# Shaping a minibinder against a PurM-like domain

Our target is a PurM-like C-terminal domain-containing protein from Caulobacterales: MGASGYDALIASTTQLNTPGPQLSALSEVHAVTDVTGFGLLGHALEMARGCGATVEIDEDAPDWLPGSVDLAQAGVRTGASVRNWSAYGDAVLLPSETPDWRRDLLTDPQTSGGLLIAVAPTGVQAVMDLVTGMGFPSARRVGRVVKGGPCVVVR

Our starting point is an 81-residue minibinder: GPPYFDPEDFESQGRTFGPLYRFRRDERGRPIVRVTVTVYVFEDGRVRRIERSYEEDAEEEFSVDFREIAAEALRRFLAER

A model of the two together, with the target as the first chain:
């Protein structure tokens, strides 16, 4: 987490290793993780733990893969989502009305793909320009890293 | 993804993992990366979390074989049991 007291959190799709070196050259980028086997919330929690901070995720902000919302709403889920939630759900705060399908999306390894990038607010546009200029199809601000105990809060 | 390391160690035994990269600059302005690898071990309804961290020079391309890092973390965990 940077000197500003919080970082913006950007989720992007990416191919393996392509944006890593270029992101590390931007002094405003503070942390990067792949979003893979733990799903979005799991990797957000690992970022929170590694940074000693709270990660807040805006539940509607991720750019889900085409059709995945419909499948989740129809009750299609994976064993990975169940295992992931059992591993880290105690450190994640969901809104009280969160439907099961949304939790399933947030914990599924296949649902966001790519990178999760913590960057000082003044660096957000530079990260967005870098990622989109390299040909990745999307990048979105999905939340923030703020001072607090290490946990994930979904809003 | 993770199945290519050792699917019997990670998938059949319920283990998962993920790396985190954190960046800082040293006193001379050189970029340093701290790499943290976390492995979850699932055993009959119980979950254990293993974490290992390293620091390295971030000026080089960090094309990291996450499978090797995760496998090493798991091997060390099993050796310490």
């Amino acid at each position: 987490m940077g000197a500003s007291g919080y970082d913006a959190l950007i989720a992007s799709t990416t191919q393996l290793n392509t944006p890593g070196p270029q992101l590390s050259a931007l002094s405003e980028v503070h942390a990067v993780t792949d979003v893979t086997g733990f799903g979005l919330l799991g990797h957000a929690l690992e970022m929170a733990r590694g940074c000693g901070a709270t990660v807040e995720i805006d539940e509607d902000a991720p750019d889900w893969l085409p059709g995945s919302v419909d499948l989740a709403q129809a009750g299609v889920r994976t064993g990975a989502s169940v295992r992931n939630w059992s591993a880290y759900g105690d450190a994640v705060l969901l809104p009280s009305e969160t439907p099961d399908w949304r939790r399933d999306l947030l914990t599924d390894p296949q649902t966001s793909g790519g990178l999760l990038i913590a960057v000082a607010p003044t660096g957000v546009q530079a990260v967005m320009d870098l990622v989109t200029g390299m040909g990745f199809p999307s990048a979105r601000r999905v939340g923030r890293v703020v001072k607090g105990g290490p946990c994930v809060v979904v809003r | 993804g993770p199945p290519y390391f050792d699917p019997e160690d990670f998938e059949s035994q319920g283990r998962t993992f993920g790396p985190l990269y954190r960046f800082r600059r040293d006193e001379r302005g050189r970029p340093i990366v701290r790499v943290t690898v976390t492995v979850y071990v699932f055993e009959d309804g119980r979950v254990r979390r293993i974490e290992r961290s390293y620091e390295e020079d971030a000026e080089e391309e960090f094309s990291v074989d996450f499978r090797e890092i995760a496998a090493e973390a798991l091997r060390r965990f099993l050796a310490e049991r």

The site we will look at includes a target strand running from His30 to Asp34, the loop through Phe38 that follows it, and nearby helices carrying Ser24, Glu46 and Ala87. Every structure here, and every gain, loss or tie, is a computational estimate rather than a measurement.

We compare each design with the best so far, which we call the reference. At first that is the starting binder, which has no reliable placement on the target.

## The first strand and its surroundings

We begin with G18N and F23T, both in the binder's first strand. This design is predicted to perform on par with the reference. It does find a pose: Asn18 hydrogen-bonds to target Thr33 and rests against His43 and Glu46, while Thr23 bonds to the backbone of target Ser24 and touches Ala25. These contacts bring no clear advantage, so the reference stays.

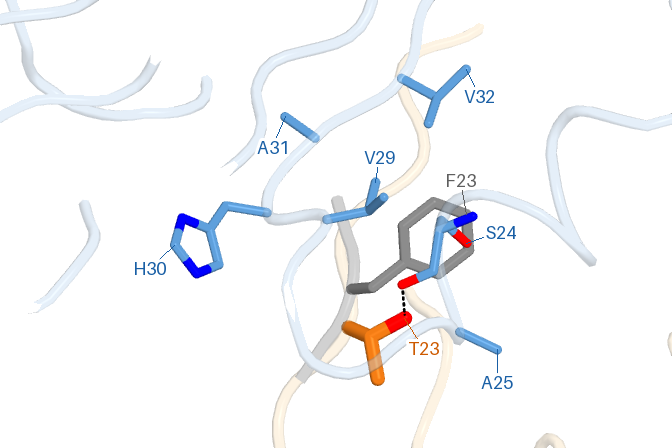
F23T near target Ser24, Ala25 and Val32, with the old side chain gray, the new one orange and target residues blue. The close-ups each come from a single predicted structure, whose polar contacts are dashed; the text follows the consensus of the predictions, so the two can differ.

Next, Y21H with F42Y weakens predicted binding. Both replacements keep a ring on a binder strand while changing its polarity. Neither this design nor the reference docks convincingly, so contacts cannot tell us why.

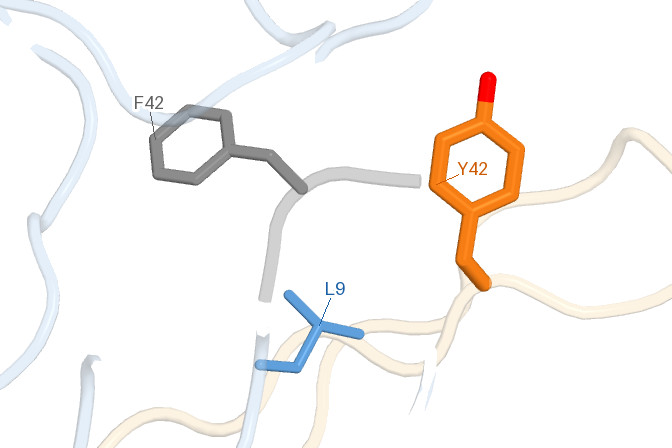
F42Y near target Leu9, with the old binder laid onto the new pose.

With R22D and R25Q, the computed affinity comes out behind the reference. The first strand loses positive charge and gains an acid, but again we have no dependable pose to interpret.

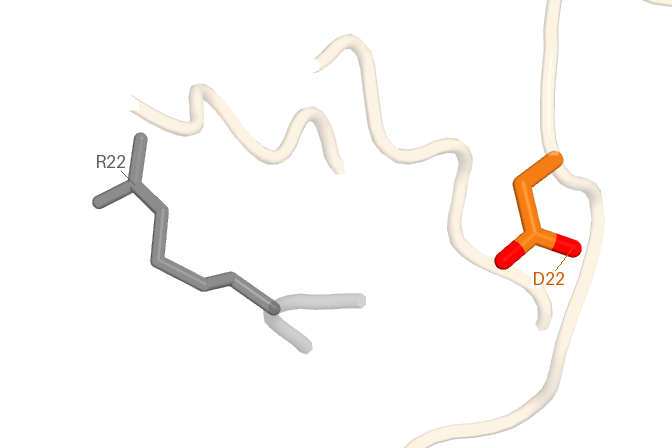
R22D, with the old binder laid onto the new pose and no target residue close enough to draw.

P19A with A70E makes for a far better binder in the prediction. We now have a pose, in which the backbone of Ala19 hydrogen-bonds to target Thr33. Proline lacks a backbone NH and fits poorly within a sheet, so removing it plausibly frees the first strand to pair with the target. Glu70, in the third helix, makes no lasting contact, although we cannot separate the two effects. This design becomes the reference.

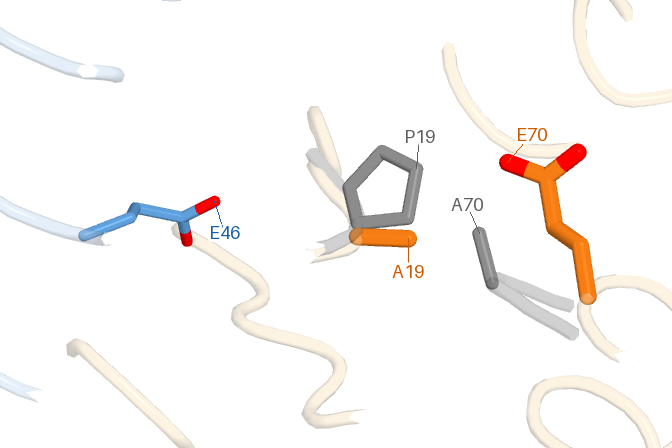
P19A and A70E, with target Glu46 drawn.

The design with F17Q and R49F is predicted to perform far worse than the reference. Phe17 only grazed target Thr36 and Phe38, while binder Arg49, on the third strand, lay against the target's own Arg49 despite their matching charges. Removing that repulsion sounds helpful, yet the pair of replacements leaves no reliable pose.

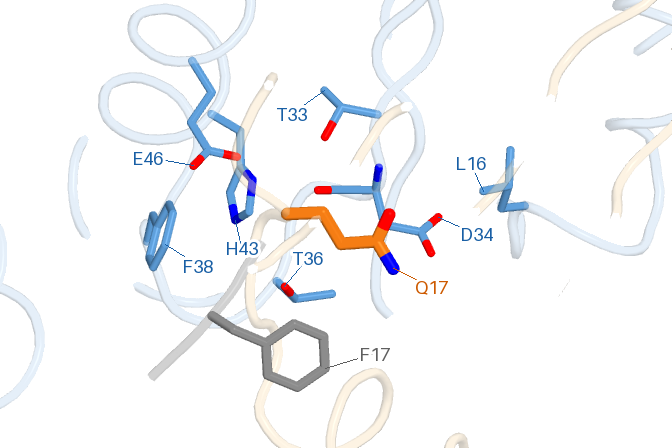
F17Q near target Thr36 and Phe38, with the variant laid onto the earlier design's pose.

R22E with F23L weakens modelled binding. Glu22 still touches target Gly50, but loses the arginine's hydrogen bond to that backbone and its contact with Cys51. Leu23 keeps the backbone pairing with target His30 and still meets Ser24 and Val29, but falls short of Val32, which the phenyl ring reached. Either loss could matter.

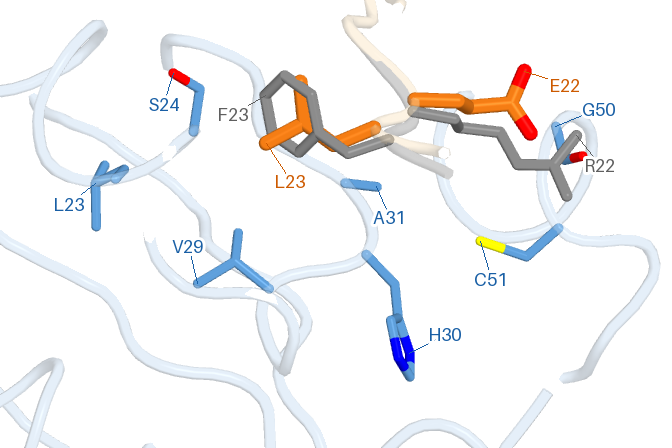
F23L and R22E near target Val29, His30, Gly50 and Cys51.

## Along the paired strands

With A19G and D65S, the predicted affinity comes out ahead. Gly19 keeps the backbone bond to target Thr33. In a binder loop, Ser65 brushes target Thr18 where the aspartate brushed Asn17, and binder Arg22 slips away from target Cys51. These shifts do not explain the gain, though dropping a methyl group might ease the fit between the strands. We carry both replacements forward.

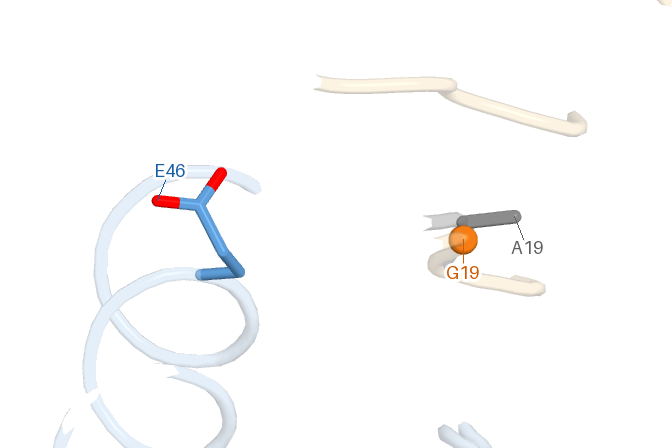
A19G, with target Glu46 drawn.

F17Y with Y21F makes for a better predicted binder. One ring on the first strand gains a hydroxyl and another loses one. Tyr17 still only skims target Thr36 and Phe38, and Phe21 keeps the backbone pairing with target Val32. The new feature lies elsewhere, a hydrogen bond from binder Arg67 to target Thr36, so the benefit may be indirect. This is our new reference.

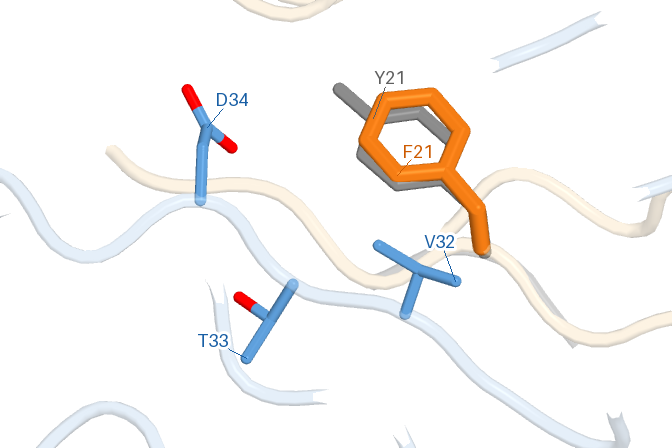
Y21F beside target Val32, Thr33 and Asp34.

The G19A and V47P design is expected to perform worse than the reference. Ala19 keeps the bond to target Thr33, and Pro47 touches target Ala87 as the valine did, but binder Arg67 loses its bond to target Thr36. The result fits a preference for glycine at 19, though proline could equally be straining the third strand.

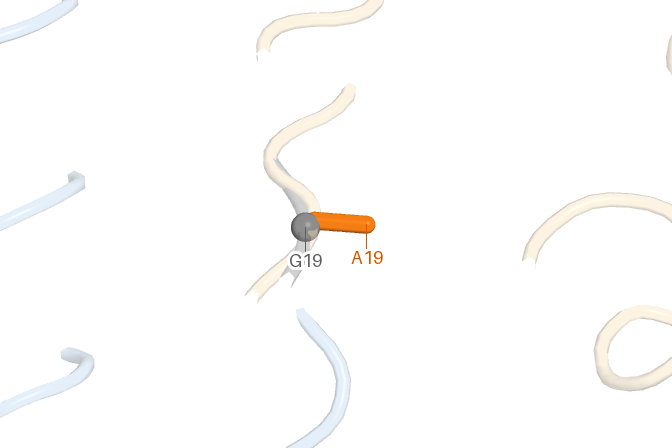
G19A, with no target residue close enough to draw.

## The sheet face and the helices

T38I with F66H greatly weakens predicted binding. On the second strand, Ile38 still sits against target Phe38 and Glu46, but has no hydroxyl for the threonine's bond to Glu46. In the third helix, Phe66 nestled among target Pro19, Gly20, Val32, Asp34 and Leu115; the smaller, more polar histidine retains only Asp34 and Leu115. Binder Arg67 also loses its bond to target Thr36.

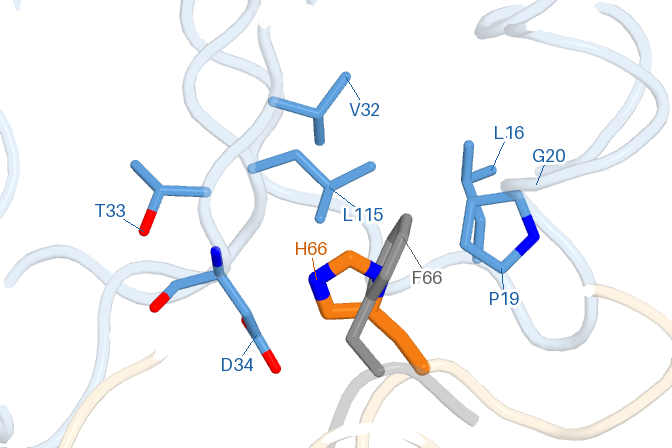
F66H among target Pro19, Gly20, Val32, Asp34 and Leu115.

With L20I and F42N, the computed affinity falls far behind. Leu20 rested on target Met47, and Phe42, on the second strand, lay against target Arg83 and Ala87. Isoleucine branches closer to the backbone, and asparagine trades a broad nonpolar face for a small amide. Together they leave no trustworthy pose, perhaps because both contacts depend on shape.

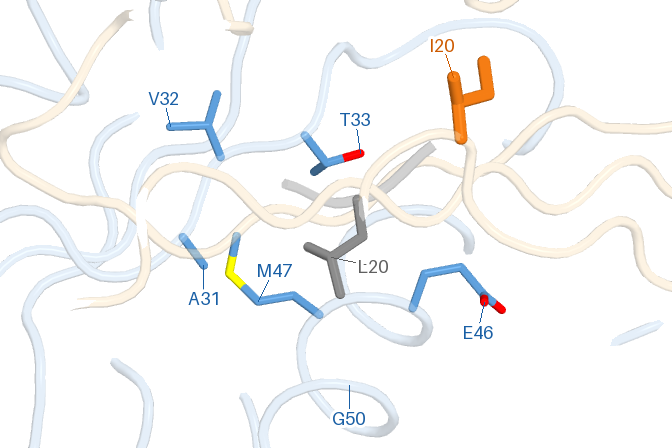
L20I near target Met47 and Gly50, with the variant laid onto the earlier design's pose.

R22Q with E61F makes for a worse binder in the model. Gln22 preserves the bond to the target's Gly50 backbone but misses Cys51, which Arg22 reaches in this reference. Position 61, in the second helix, has no steady target contact with either side chain. Elsewhere, binder Arg25 loses its bonds to the backbone of target Ser24 and Ala25, and binder Phe66 leaves target Asp34, suggesting a small shift in seating.

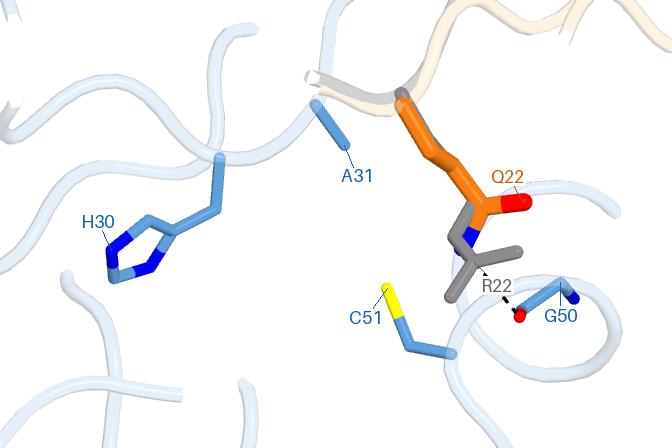
R22Q near target Gly50 and Cys51.

The design with F42Q and R49E is predicted to perform far worse than the reference. Gln42 gives up the ring's contacts with target Arg83 and Ala87. Glu49 might seem a natural partner for target Arg49, but it makes no stable contact, and the binder arginine's salt bridge to target Glu46 is gone. Binder Thr38 also loses target Phe38 and Glu46. Although binder Leu20 picks up target Gly50, this side of the sheet appears to let go.

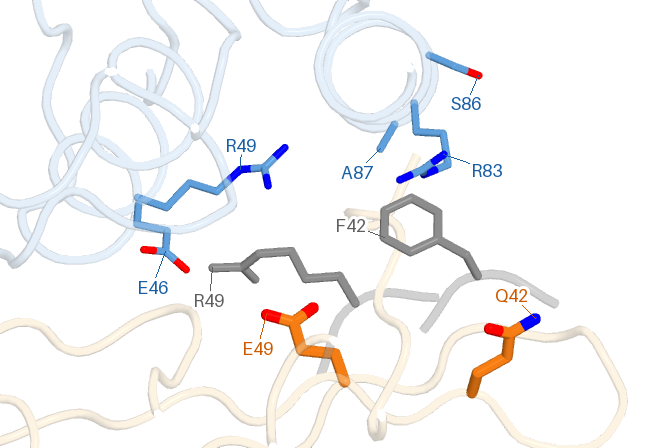
R49E and F42Q near target Glu46, Arg49, Arg83 and Ala87.

Y17F with R67P sharply weakens modelled binding. Phe17 grazes the same target residues as the tyrosine. Pro67 touches target Asn17 but loses the arginine's hydrogen bond and packing with target Thr36, and neighbouring Phe66 loses target Asp34. Proline may distort the third helix, though the missing hydroxyl at 17 could contribute too.

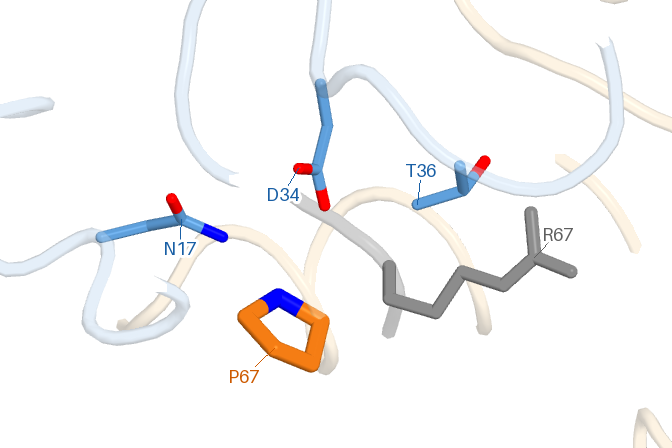
R67P near target Asn17, Asp34 and Thr36.

With Y40H and E51Q, the predicted affinity comes out about even. On the second strand, His40 keeps target Phe38 but loses the tyrosine's contact with Ala87 and its hydrogen bonds to target Glu46 and Arg49. On the third, Gln51 turns a like-charge encounter with target Glu46 into a hydrogen bond. Binder Thr16 gains target Gly37, while the two Arg49 side chains separate. Gains and losses may cancel, and we keep the reference.

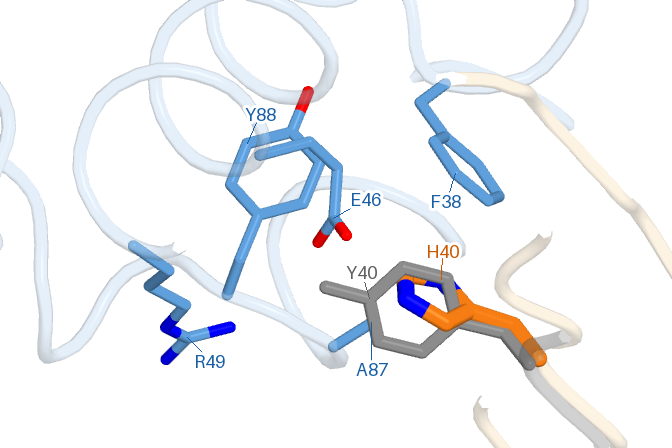
Y40H near target Phe38, Glu46, Arg49 and Ala87.

## Around the target's Val32

F21I with F23H makes for a far worse predicted binder. Both positions keep their backbone pairing, with target Val32 and His30 respectively. His23, however, lies against target Ser24 and His30 and loses the nonpolar Val29 and Val32. Binder Arg25 loses its bonds to the target backbone, and Tyr40 its bond to target Arg49, while Leu20 gains target Gly50. Strand pairing alone seems insufficient.

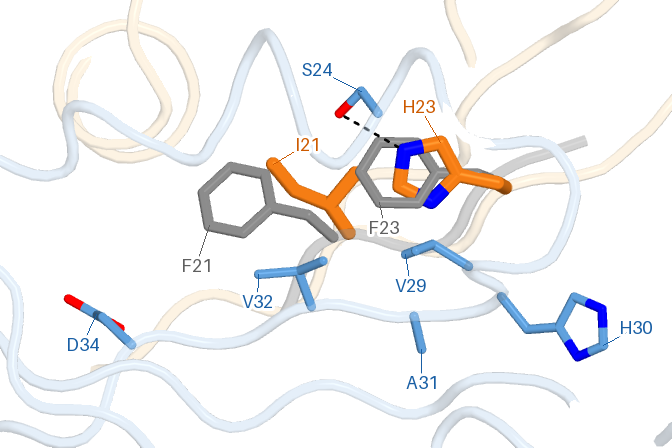
F23H and F21I near target Ser24, Val29, His30 and Val32.

The F23Q and E70R design is computed to perform far worse than the reference. Glu70 sat near target Asp34, so a positive charge there looks attractive, yet no dependable pose remains. Glutamine is a poor substitute for a phenyl ring against the target's valines, which may outweigh any electrostatic benefit; we cannot judge Arg70 alone.

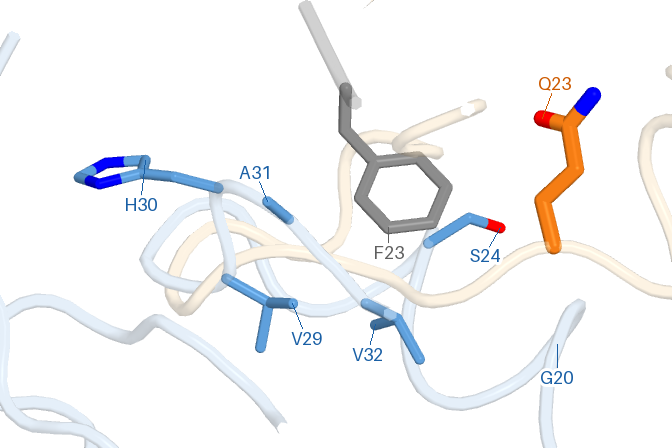
F23Q near target Ser24, Val29 and Val32, with the variant laid onto the earlier design's pose.

Y17R with F66Y greatly weakens predicted binding. The model can no longer place the binder with confidence. Arginine puts a charge where a ring skimmed target Thr36 and Phe38, and tyrosine brings a hydroxyl toward target Val32 and Leu115. As with histidine at 66, added polarity may suit that largely nonpolar pocket poorly, but either replacement could be responsible.

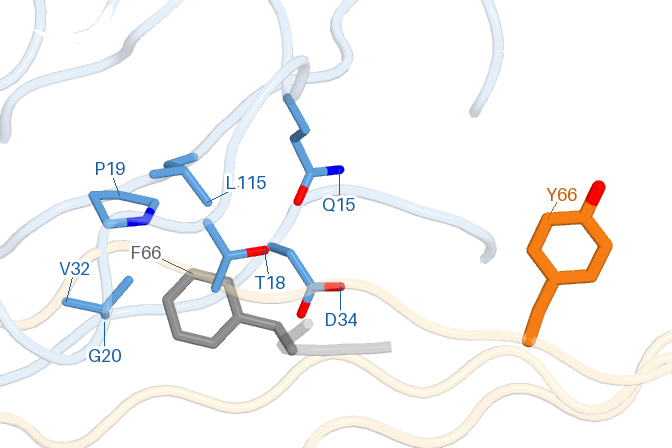
F66Y near target Pro19, Val32 and Leu115, with the variant laid onto the earlier design's pose.

## The whole interface

The best design carries F17Y, P19G, Y21F, D65S and A70E. It has a confidently modelled interface and is predicted to bind far better than the starting design.

Here is its sequence: GPPYFDPEDFESQGRTYGGLFRFRRDERGRPIVRVTVTVYVFEDGRVRRIERSYEEDAEEEFSVSFREIEAEALRRFLAER

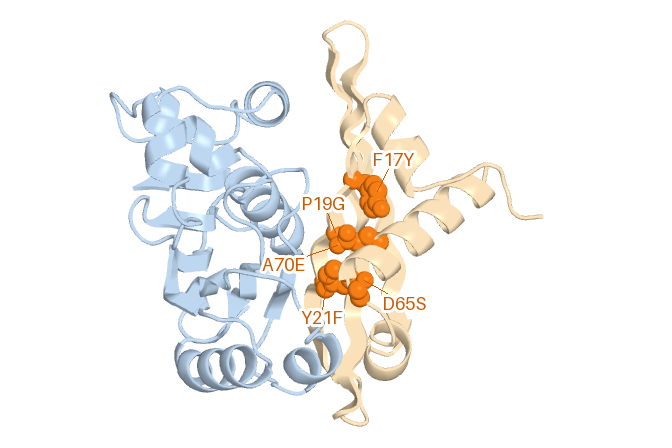
The final complex, with the target pale blue, the binder pale orange and side chains that differ from the start as orange spheres.

So what does this target want? Our replacements came in pairs, so individual preferences remain inferences. The predictions favor a binder strand whose backbone at positions 19, 21 and 23 bonds to target Thr33, Val32 and His30, with a small residue at 19, glycine in the best design. They favor aromatic rings at 17 and 21, and nonpolar anchors around the strand: Phe23 against the target's valines, Phe66 in the pocket by Leu115, Leu20 on Met47, and Phe42 against Arg83 and Ala87.

Around those anchors, they favor polar side chains with specific partners. Binder Thr38 and Arg49 engage target Glu46, Arg22 and Arg25 reach the target backbone, and Arg67 bonds to target Thr36. There appears to be some latitude when 40 and 51 change together.

The predictions argue against proline in the binder's strands or third helix, against smaller or more polar substitutes for the phenylalanine anchors, and against reversing a charge just because a like charge is nearby.